Side-chain changes in a minibinder against a DUF2147 protein

A tryptophan on one of the target's strands is the largest residue at this binding site, which also takes in neighbouring strands and several loops. The target is a DUF2147 domain-containing protein from Roseobacteraceae.

Target sequence: MPRLGPALFGGALALWAGAVQAGSPVGTWLTEPDKKGQTAHVVAKPCGQALCGTITRAFDAQGNPIAHPNVGKRLFWDMVPQGDVYAGRAFVPAHNREYDGTLKVSGAKMTVKGCLGPVCQSQTWHRVD

Starting binder: EKGFTPGEMKIMERLAERYFKDQGMSPEEARKKAEKMMAKSLEAQKKMLQFVLKYYFNFAEVQ

Computed backbone of the complex, before any changes:
């Protein structure tokens, strides 16, 4: 922490340096595997006043990097804080469709949810960075 | 109490049709069966959509 006088370390019992932003979707996440066991890295980062997420790498069922046509596709955007989640829009390449989506970070995990009317599905992604 | 909007019904129909084709039905048989699913009860529609969404629910899968 840069200095701001000595007083700003008091009060928090979670004294691990650098843990201030533990609940943020920003960073790199590993998806759940698809039907073929493939996974991907998705990088979430600021885009304007919101967060966006983009597929940056893909892996086969054995964890080996693979070439993949979805690399470079934006999976979510306009994600802004809304209570205990980020809410915005999501794209599911397998459906070729956009849905309303949410992101909820809990430690090293992020629940990514998409809903179509009254029916929702979700995945749990793991932080890799 | 809450059902699907017309747009949501169309999406469900397309996903069901795709599922039936992936199971080996001809394009015409898959389309007709998907249309019949849209006439079933709300609970039957929800069950089918839950199954099909889970079957295809992946943010990183190549189509």
């Amino acid at each position: 922490m840069p200095r701001l006088g000595p007083a700003l370390f008091g009060g928090a019992l979670a004294l691990w340096a650098g843990a201030v932003q533990a609940g943020s979707p920003v960073g790199t996440w590993l998806t759940e595997p698809d039907k073929k066991g493939q996974t991907a890295h998705v990088v979430a980062k600021p885009c304007g006043q919101a967060l966006c997420g983009t597929i940056t790498r893909a892996f086969d069922a054995q964890g080996n990097p693979i070439a993949h046509p979805n690399v470079g596709k934006r999976l979510f955007w306009d994600m802004v804080p809304q209570g205990d989640v980020y809410a915005g829009r999501a794209f599911v390449p397998a459906h070729n469709r956009e849905y309303d989506g949410t992101l909820k970070v809990s430690g090293a995990k992020m629940t990514v949810k998409g809903c179509l009317g009254p029916v929702c599905q979700s995945q749990t992604w793991h932080r890799v960075d | 109490e809450k059902g699907f909007t017309p747009g949501e019904m169309k999406i469900m129909e397309r996903l069901a049709e795709r599922y039936f084709k992936d199971q080996g039905m001809s394009p015409e048989e898959a389309r007709k069966k998907a249309e019949k699913m849209m006439a079933k009860s709300l609970e039957a529609q929800k069950k089918m959509l839950q199954f099909v969404l889970k079957y295809y629910f992946n943010f990183a899968e190549v189509q």

This 63-residue minibinder meets the target through its first and third helices and a loop at each end. All structures and binding outcomes described here come from computation, not measurement. Each mutant is compared with the parent sequence, meaning the best design so far, and a change is carried forward only where stated.

1. Q: What does Q63F do at the binder's C-terminus? A: The score is about the same. Glutamine rests against target A94, while the mutant's pose is too uncertain to say what the aromatic ring touches.

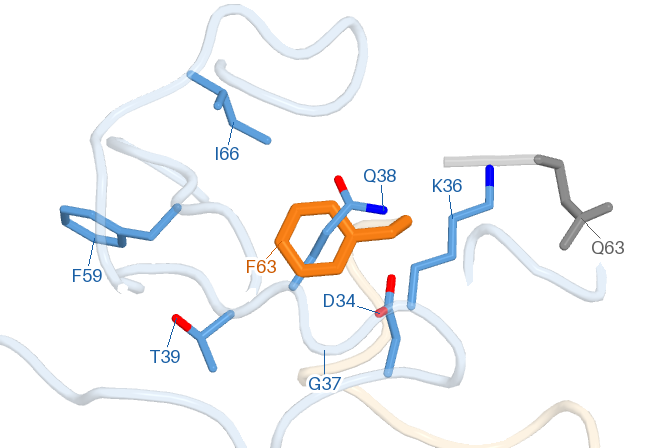
Q63F overlaid on the parent's pose near target D34, Q38 and T39, with the old side chain gray, the new one orange and target residues blue. Dashes in these pictures mark polar contacts in a single prediction; the description keeps to bonds found in a majority of the models.

2. Q: How does L49I, in helix 3, compare? A: It is level with the parent sequence. Leucine touches target L116 and V119, whereas isoleucine reaches only V119, so this L116 contact appears dispensable. Binder R14 also comes near the like-charged target R97.

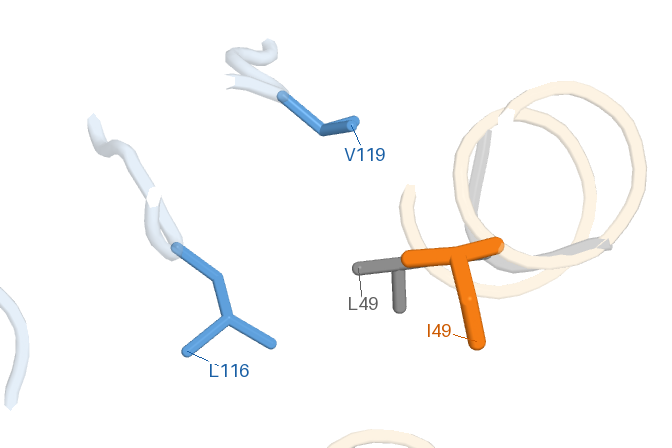
L49I beside target L116 and V119.

3. Q: What follows from E61K, a charge reversal in the C-terminal loop? A: Predicted binding hardly moves. Glutamate forms a salt bridge with target K35 but also lies against the acidic D34, effects that may offset each other. The lysine cannot be placed reliably.

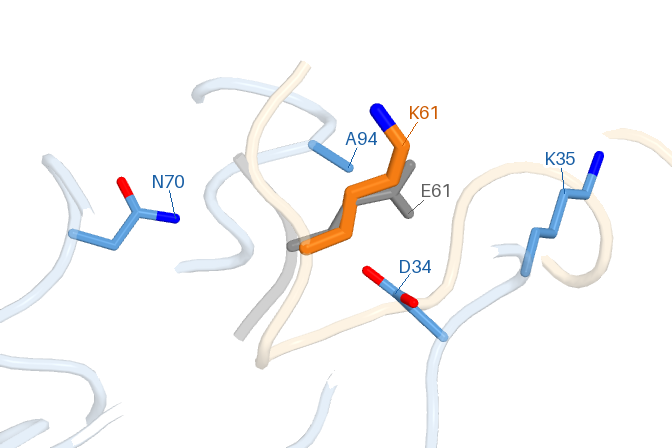
E61K with target D34, K35, N70 and A94.

4. Q: What if G3K adds a side chain to the N-terminal loop? A: The mutant scores much like its parent. Either residue only grazes target P118. Elsewhere, binder K2 gains contact with P118, and binder E61 loses its salt bridge to target K35.

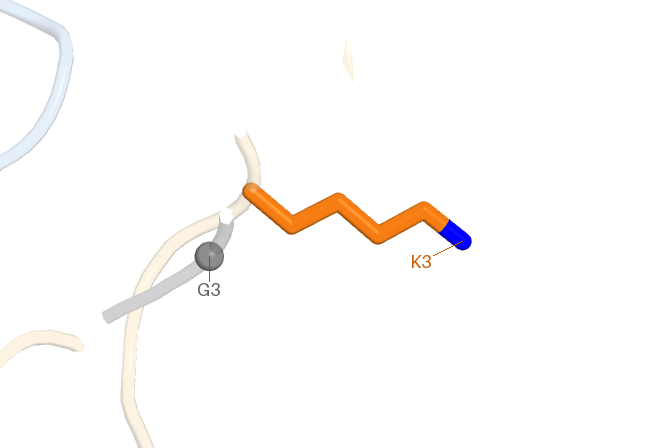
G3K, with no target residue near enough to draw.

5. Q: And F4I, one position along? A: Predicted binding is essentially unchanged. Phenylalanine lies on target P118 and V119. Another hydrophobic side chain may serve equally well there, though the mutant's pose is uncertain.

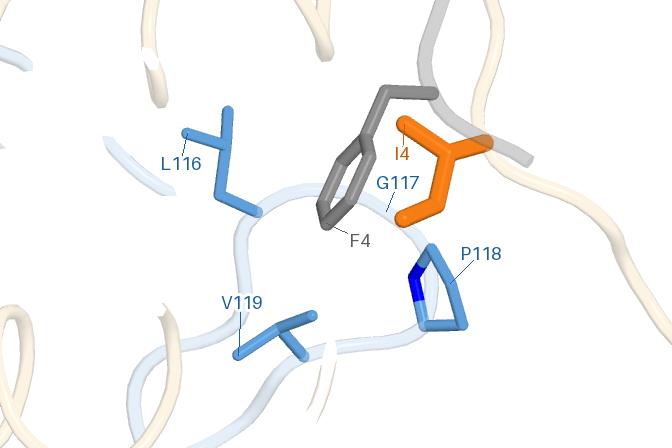
F4I near target L116, G117, P118 and V119.

6. Q: What does E8D, which shortens an acid in helix 1, do? A: It makes little difference to the score. Glutamate touches target L116 and G117 and hydrogen-bonds to the G117 backbone. Aspartate keeps only the L116 contact, suggesting that the bond contributes little.

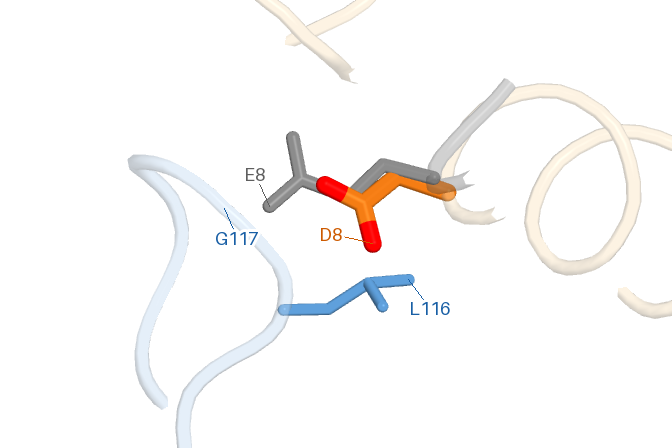
E8D beside target L116 and G117.

7. Q: How does the last position respond to Q63E? A: The score holds steady. Whether glutamate keeps glutamine's contact with target A94 is unresolved. With both a ring and an acid tolerated, the chain end seems undemanding.

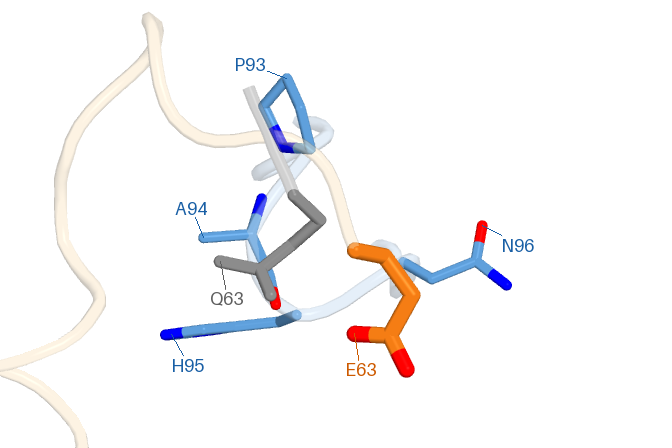
Q63E near target P93, A94, H95 and N96.

8. Q: What comes of adding a hydroxyl to the C-terminal loop with F57Y? A: The two designs score about equally. Phenylalanine sits against target V92, Q121, S122 and Q123, with a backbone hydrogen bond to Q123. No dependable pose shows how tyrosine is accommodated.

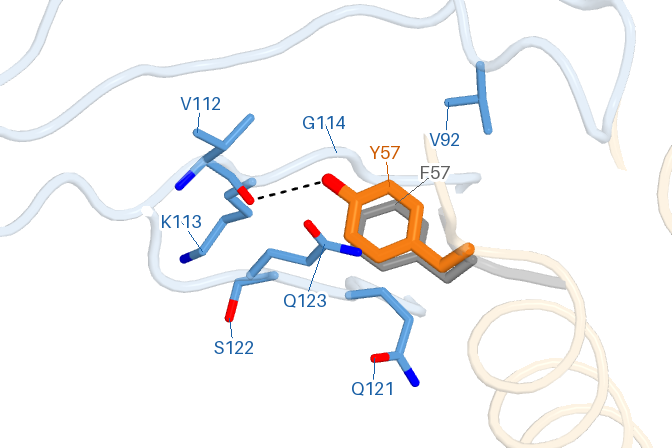
F57Y among target V92, Q121, S122 and Q123.

9. Q: What happens when R18D reverses a charge in helix 1? A: The mutant is predicted to bind more tightly and becomes the parent sequence. Arginine hydrogen-bonds to the backbone of target A94, but aspartate makes no lasting contact, and binder F59 also loses touch with target V92. These losses do not explain the gain. Less positive charge on a helix that passes target R97 is one possible reason.

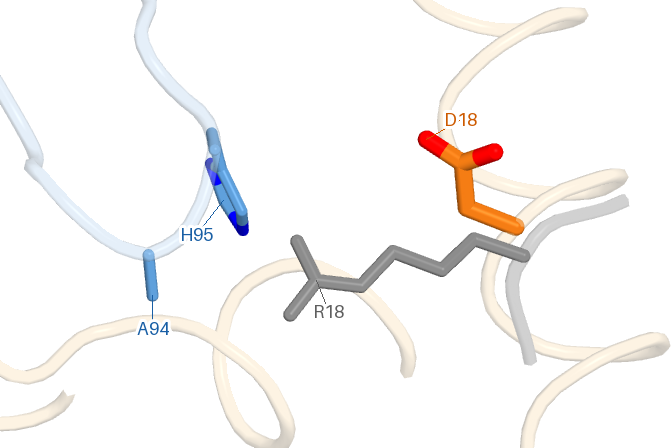
R18D with target A94 and H95.

10. Q: How does K46R, which keeps the charge in helix 3, fare? A: It is inferior by the score. Lysine lies against target P118 and V119. Arginine's broader end may fit this nonpolar patch less well, but its placement is uncertain.

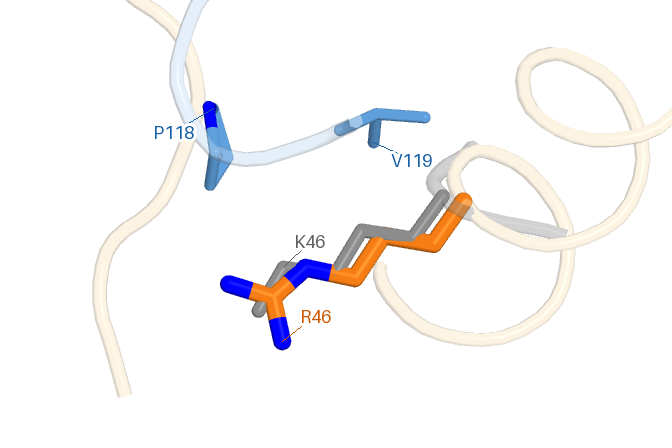
K46R beside target P118 and V119.

11. Q: What if E8I makes position 8 hydrophobic? A: The change is predicted to diminish binding. Glutamate touches target L116 and bonds to the G117 backbone, while the mutant has no reliable pose. Since aspartate gives up that bond harmlessly, lost charge or polarity is the likelier cause.

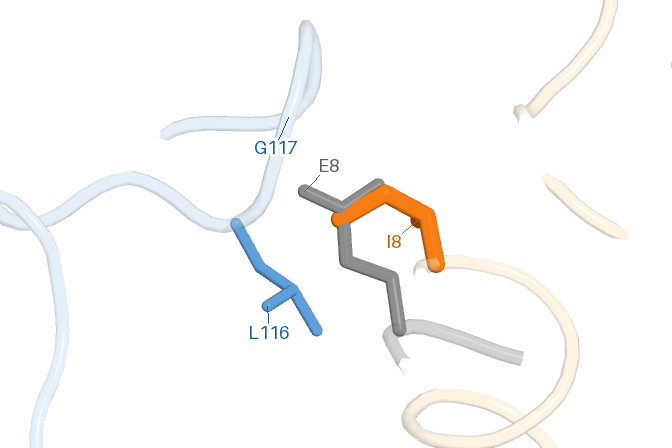
E8I near target L116 and G117.

12. Q: What is the effect of removing a loop charge with E61N? A: The score stays much the same. Asparagine retains the contact and backbone hydrogen bond with target D34, without the like charge, but loses the bond to N70. Nearby binder residues gain target K113 and lose Q38, P69 and N70, so gains and losses may cancel.

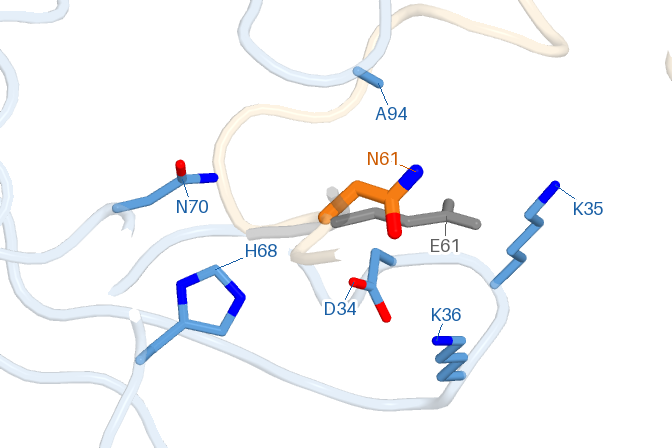
E61N with target D34, K35, H68 and N70.

13. Q: How does a larger ring, F4W, do in the N-terminal loop? A: This mutant is predicted to bind more weakly. Its pose is uncertain, but because isoleucine is tolerated where phenylalanine meets target P118 and V119, tryptophan may simply be too bulky.

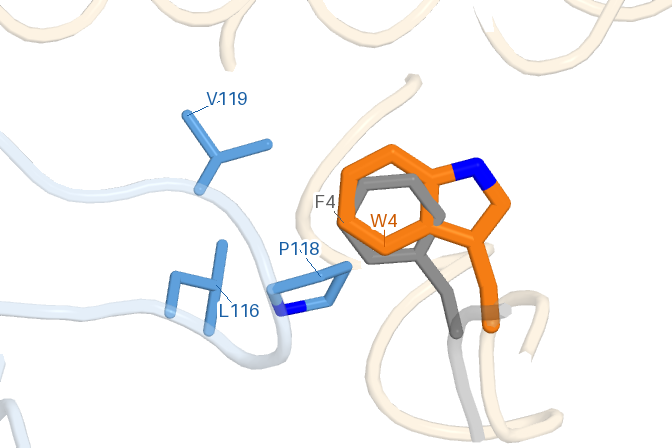
F4W near target L116, P118 and V119.

14. Q: What does A60M do in the C-terminal loop? A: It is predicted to boost binding greatly, and it is carried forward. Alanine touches target Q38 and T39, with a backbone hydrogen bond to H68. Methionine keeps these, extends against D34, A40, A58 and H68, and adds a backbone bond to N70. Its long, flexible, nonpolar chain probably fills space that alanine leaves empty. Farther away, binder K2 and E8 pick up target P118 and G117, respectively.

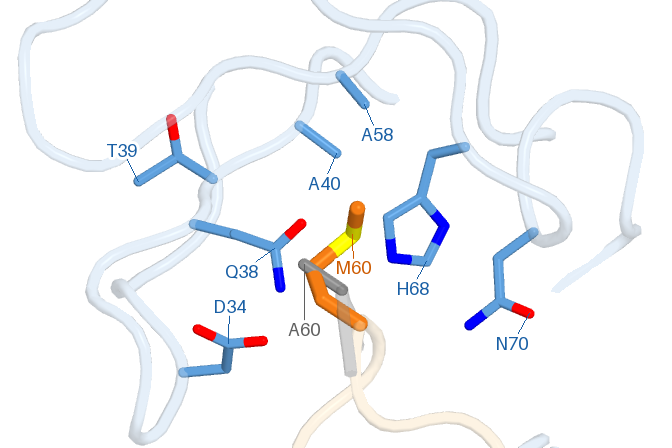
A60M among target D34, Q38, T39, A40, A58, H68 and N70.

15. Q: With methionine next door, what about E61D? A: Predicted binding is about the same. Both acids sit near target D34 and make a backbone hydrogen bond to N70. Aspartate adds a salt bridge to target K35 and a contact with A94, while binder K2 leaves target P118.

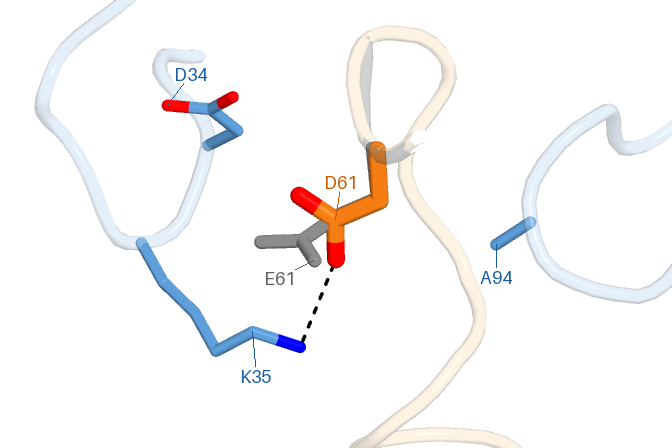
E61D with target D34, K35 and A94.

16. Q: What follows when F59L makes an aromatic residue of the same loop aliphatic? A: By the score, the mutant is inferior. Leucine keeps the contacts with target L75 and W125 and the backbone bond to N70, but no longer reaches Q123. Binder F57 also loses target G114, and binder M60 loses target T39. The ring may both fill this site and help seat its neighbours.

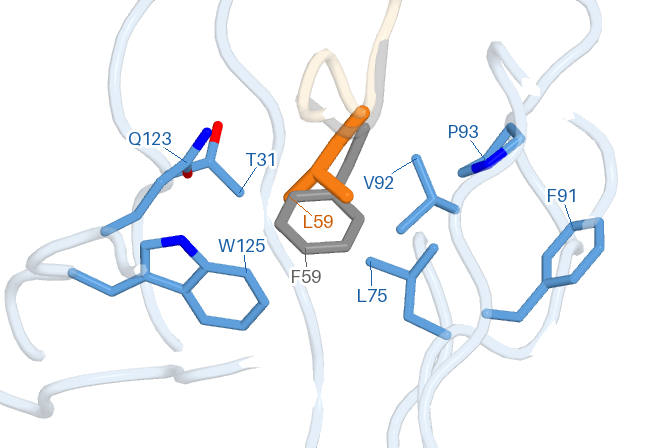
F59L among target L75, V92, Q123 and W125.

17. Q: How does F51K, in helix 3, compare with its parent? A: It is superior by the score and becomes the parent sequence. Neither residue holds a contact with the target, so direct contacts offer no explanation. Lysine may suit an exposed helix position better than phenylalanine does. Elsewhere, binder E61 gains a salt bridge to target K35, and binder K2 loses target P118.

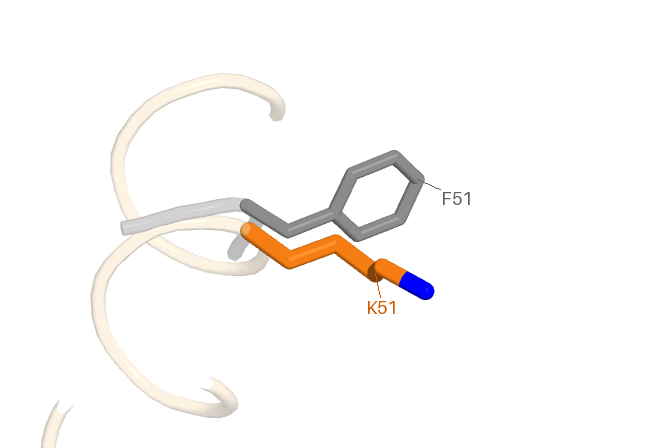
F51K, with no target residue within drawing range.

18. Q: What does the charge reversal R14E do in helix 1? A: It leaves the score about level. Arginine only brushes target R97, whereas glutamate forms a salt bridge with it. Binder K2 regains target P118, but binder L15 loses target H95. That loss, or competition from water, may offset the new pairing.

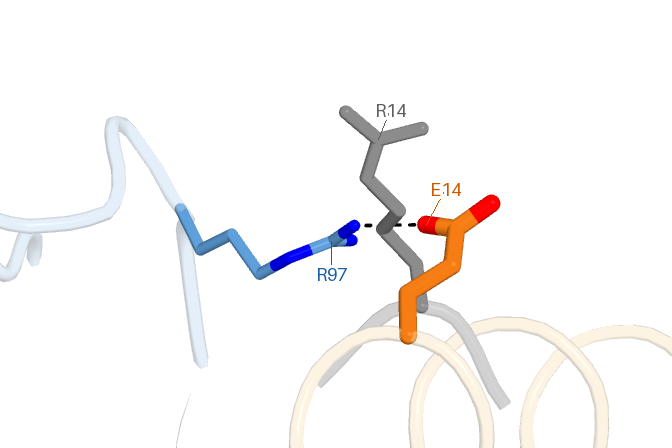
R14E beside target R97.

19. Q: What happens with E8L in the same helix? A: Weaker binding is predicted. Leucine touches target L116 just as glutamate does, but the surrounding contacts shift. Binder I11 and L49 lose L116 while L53 gains it, binder F57 trades target K113 for Y99, and binder E61 adds a backbone bond to target A94. Taken with E8D and E8I, this suggests that position 8 prefers an acid to a hydrophobic residue.

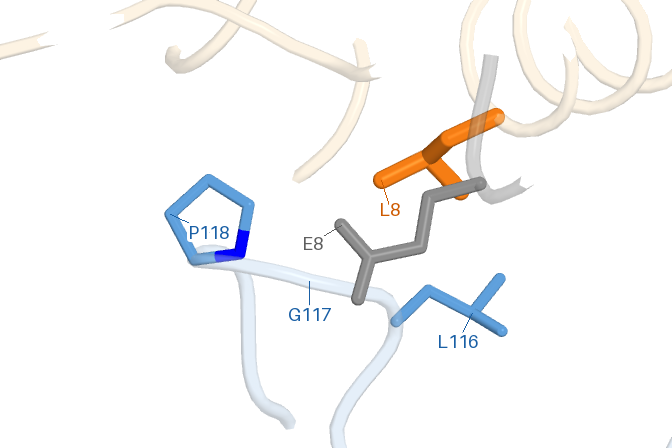
E8L near target L116, G117 and P118.

The best design overall is mutant 17, which carries R18D+F51K+A60M and is far superior to the start by the score. Its interface is modelled with confidence.

Final sequence: EKGFTPGEMKIMERLAEDYFKDQGMSPEEARKKAEKMMAKSLEAQKKMLQKVLKYYFNFMEVQ

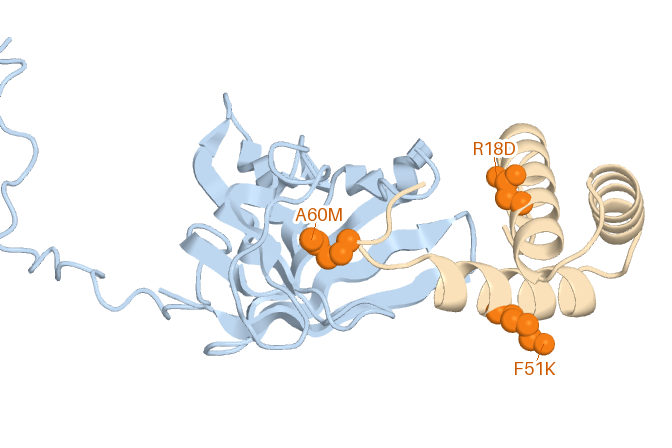
The final complex, with the target pale blue, the binder pale orange and the side chains changed by R18D+F51K+A60M as orange spheres.

What, then, does this target want from a binder? The predictions favor a C-terminal loop held by backbone hydrogen bonds and bearing large nonpolar side chains. Methionine at binder position 60, reaching target A40 and A58, brings the largest gain. Phenylalanine is preferred to leucine at 59, against target L75, Q123 and W125. Position 57, beside target V92 and Q121, accepts phenylalanine or tyrosine.

A second patch, target L116 to V119, is covered by binder positions 4, 8, 46 and 49. Here the predictions favor phenylalanine or isoleucine at 4, an acid at 8, lysine at 46, and leucine or isoleucine at 49. They also favor aspartate at 18 and lysine at 51, although neither keeps a target contact. Binder positions 3, 61 and 63 tolerate every change tried, and new salt bridges from 14 or 61 bring no clear benefit alone. The choices to avoid are tryptophan at 4, leucine or isoleucine at 8, arginine at 46, and the smaller side chains tried at 59 and 60.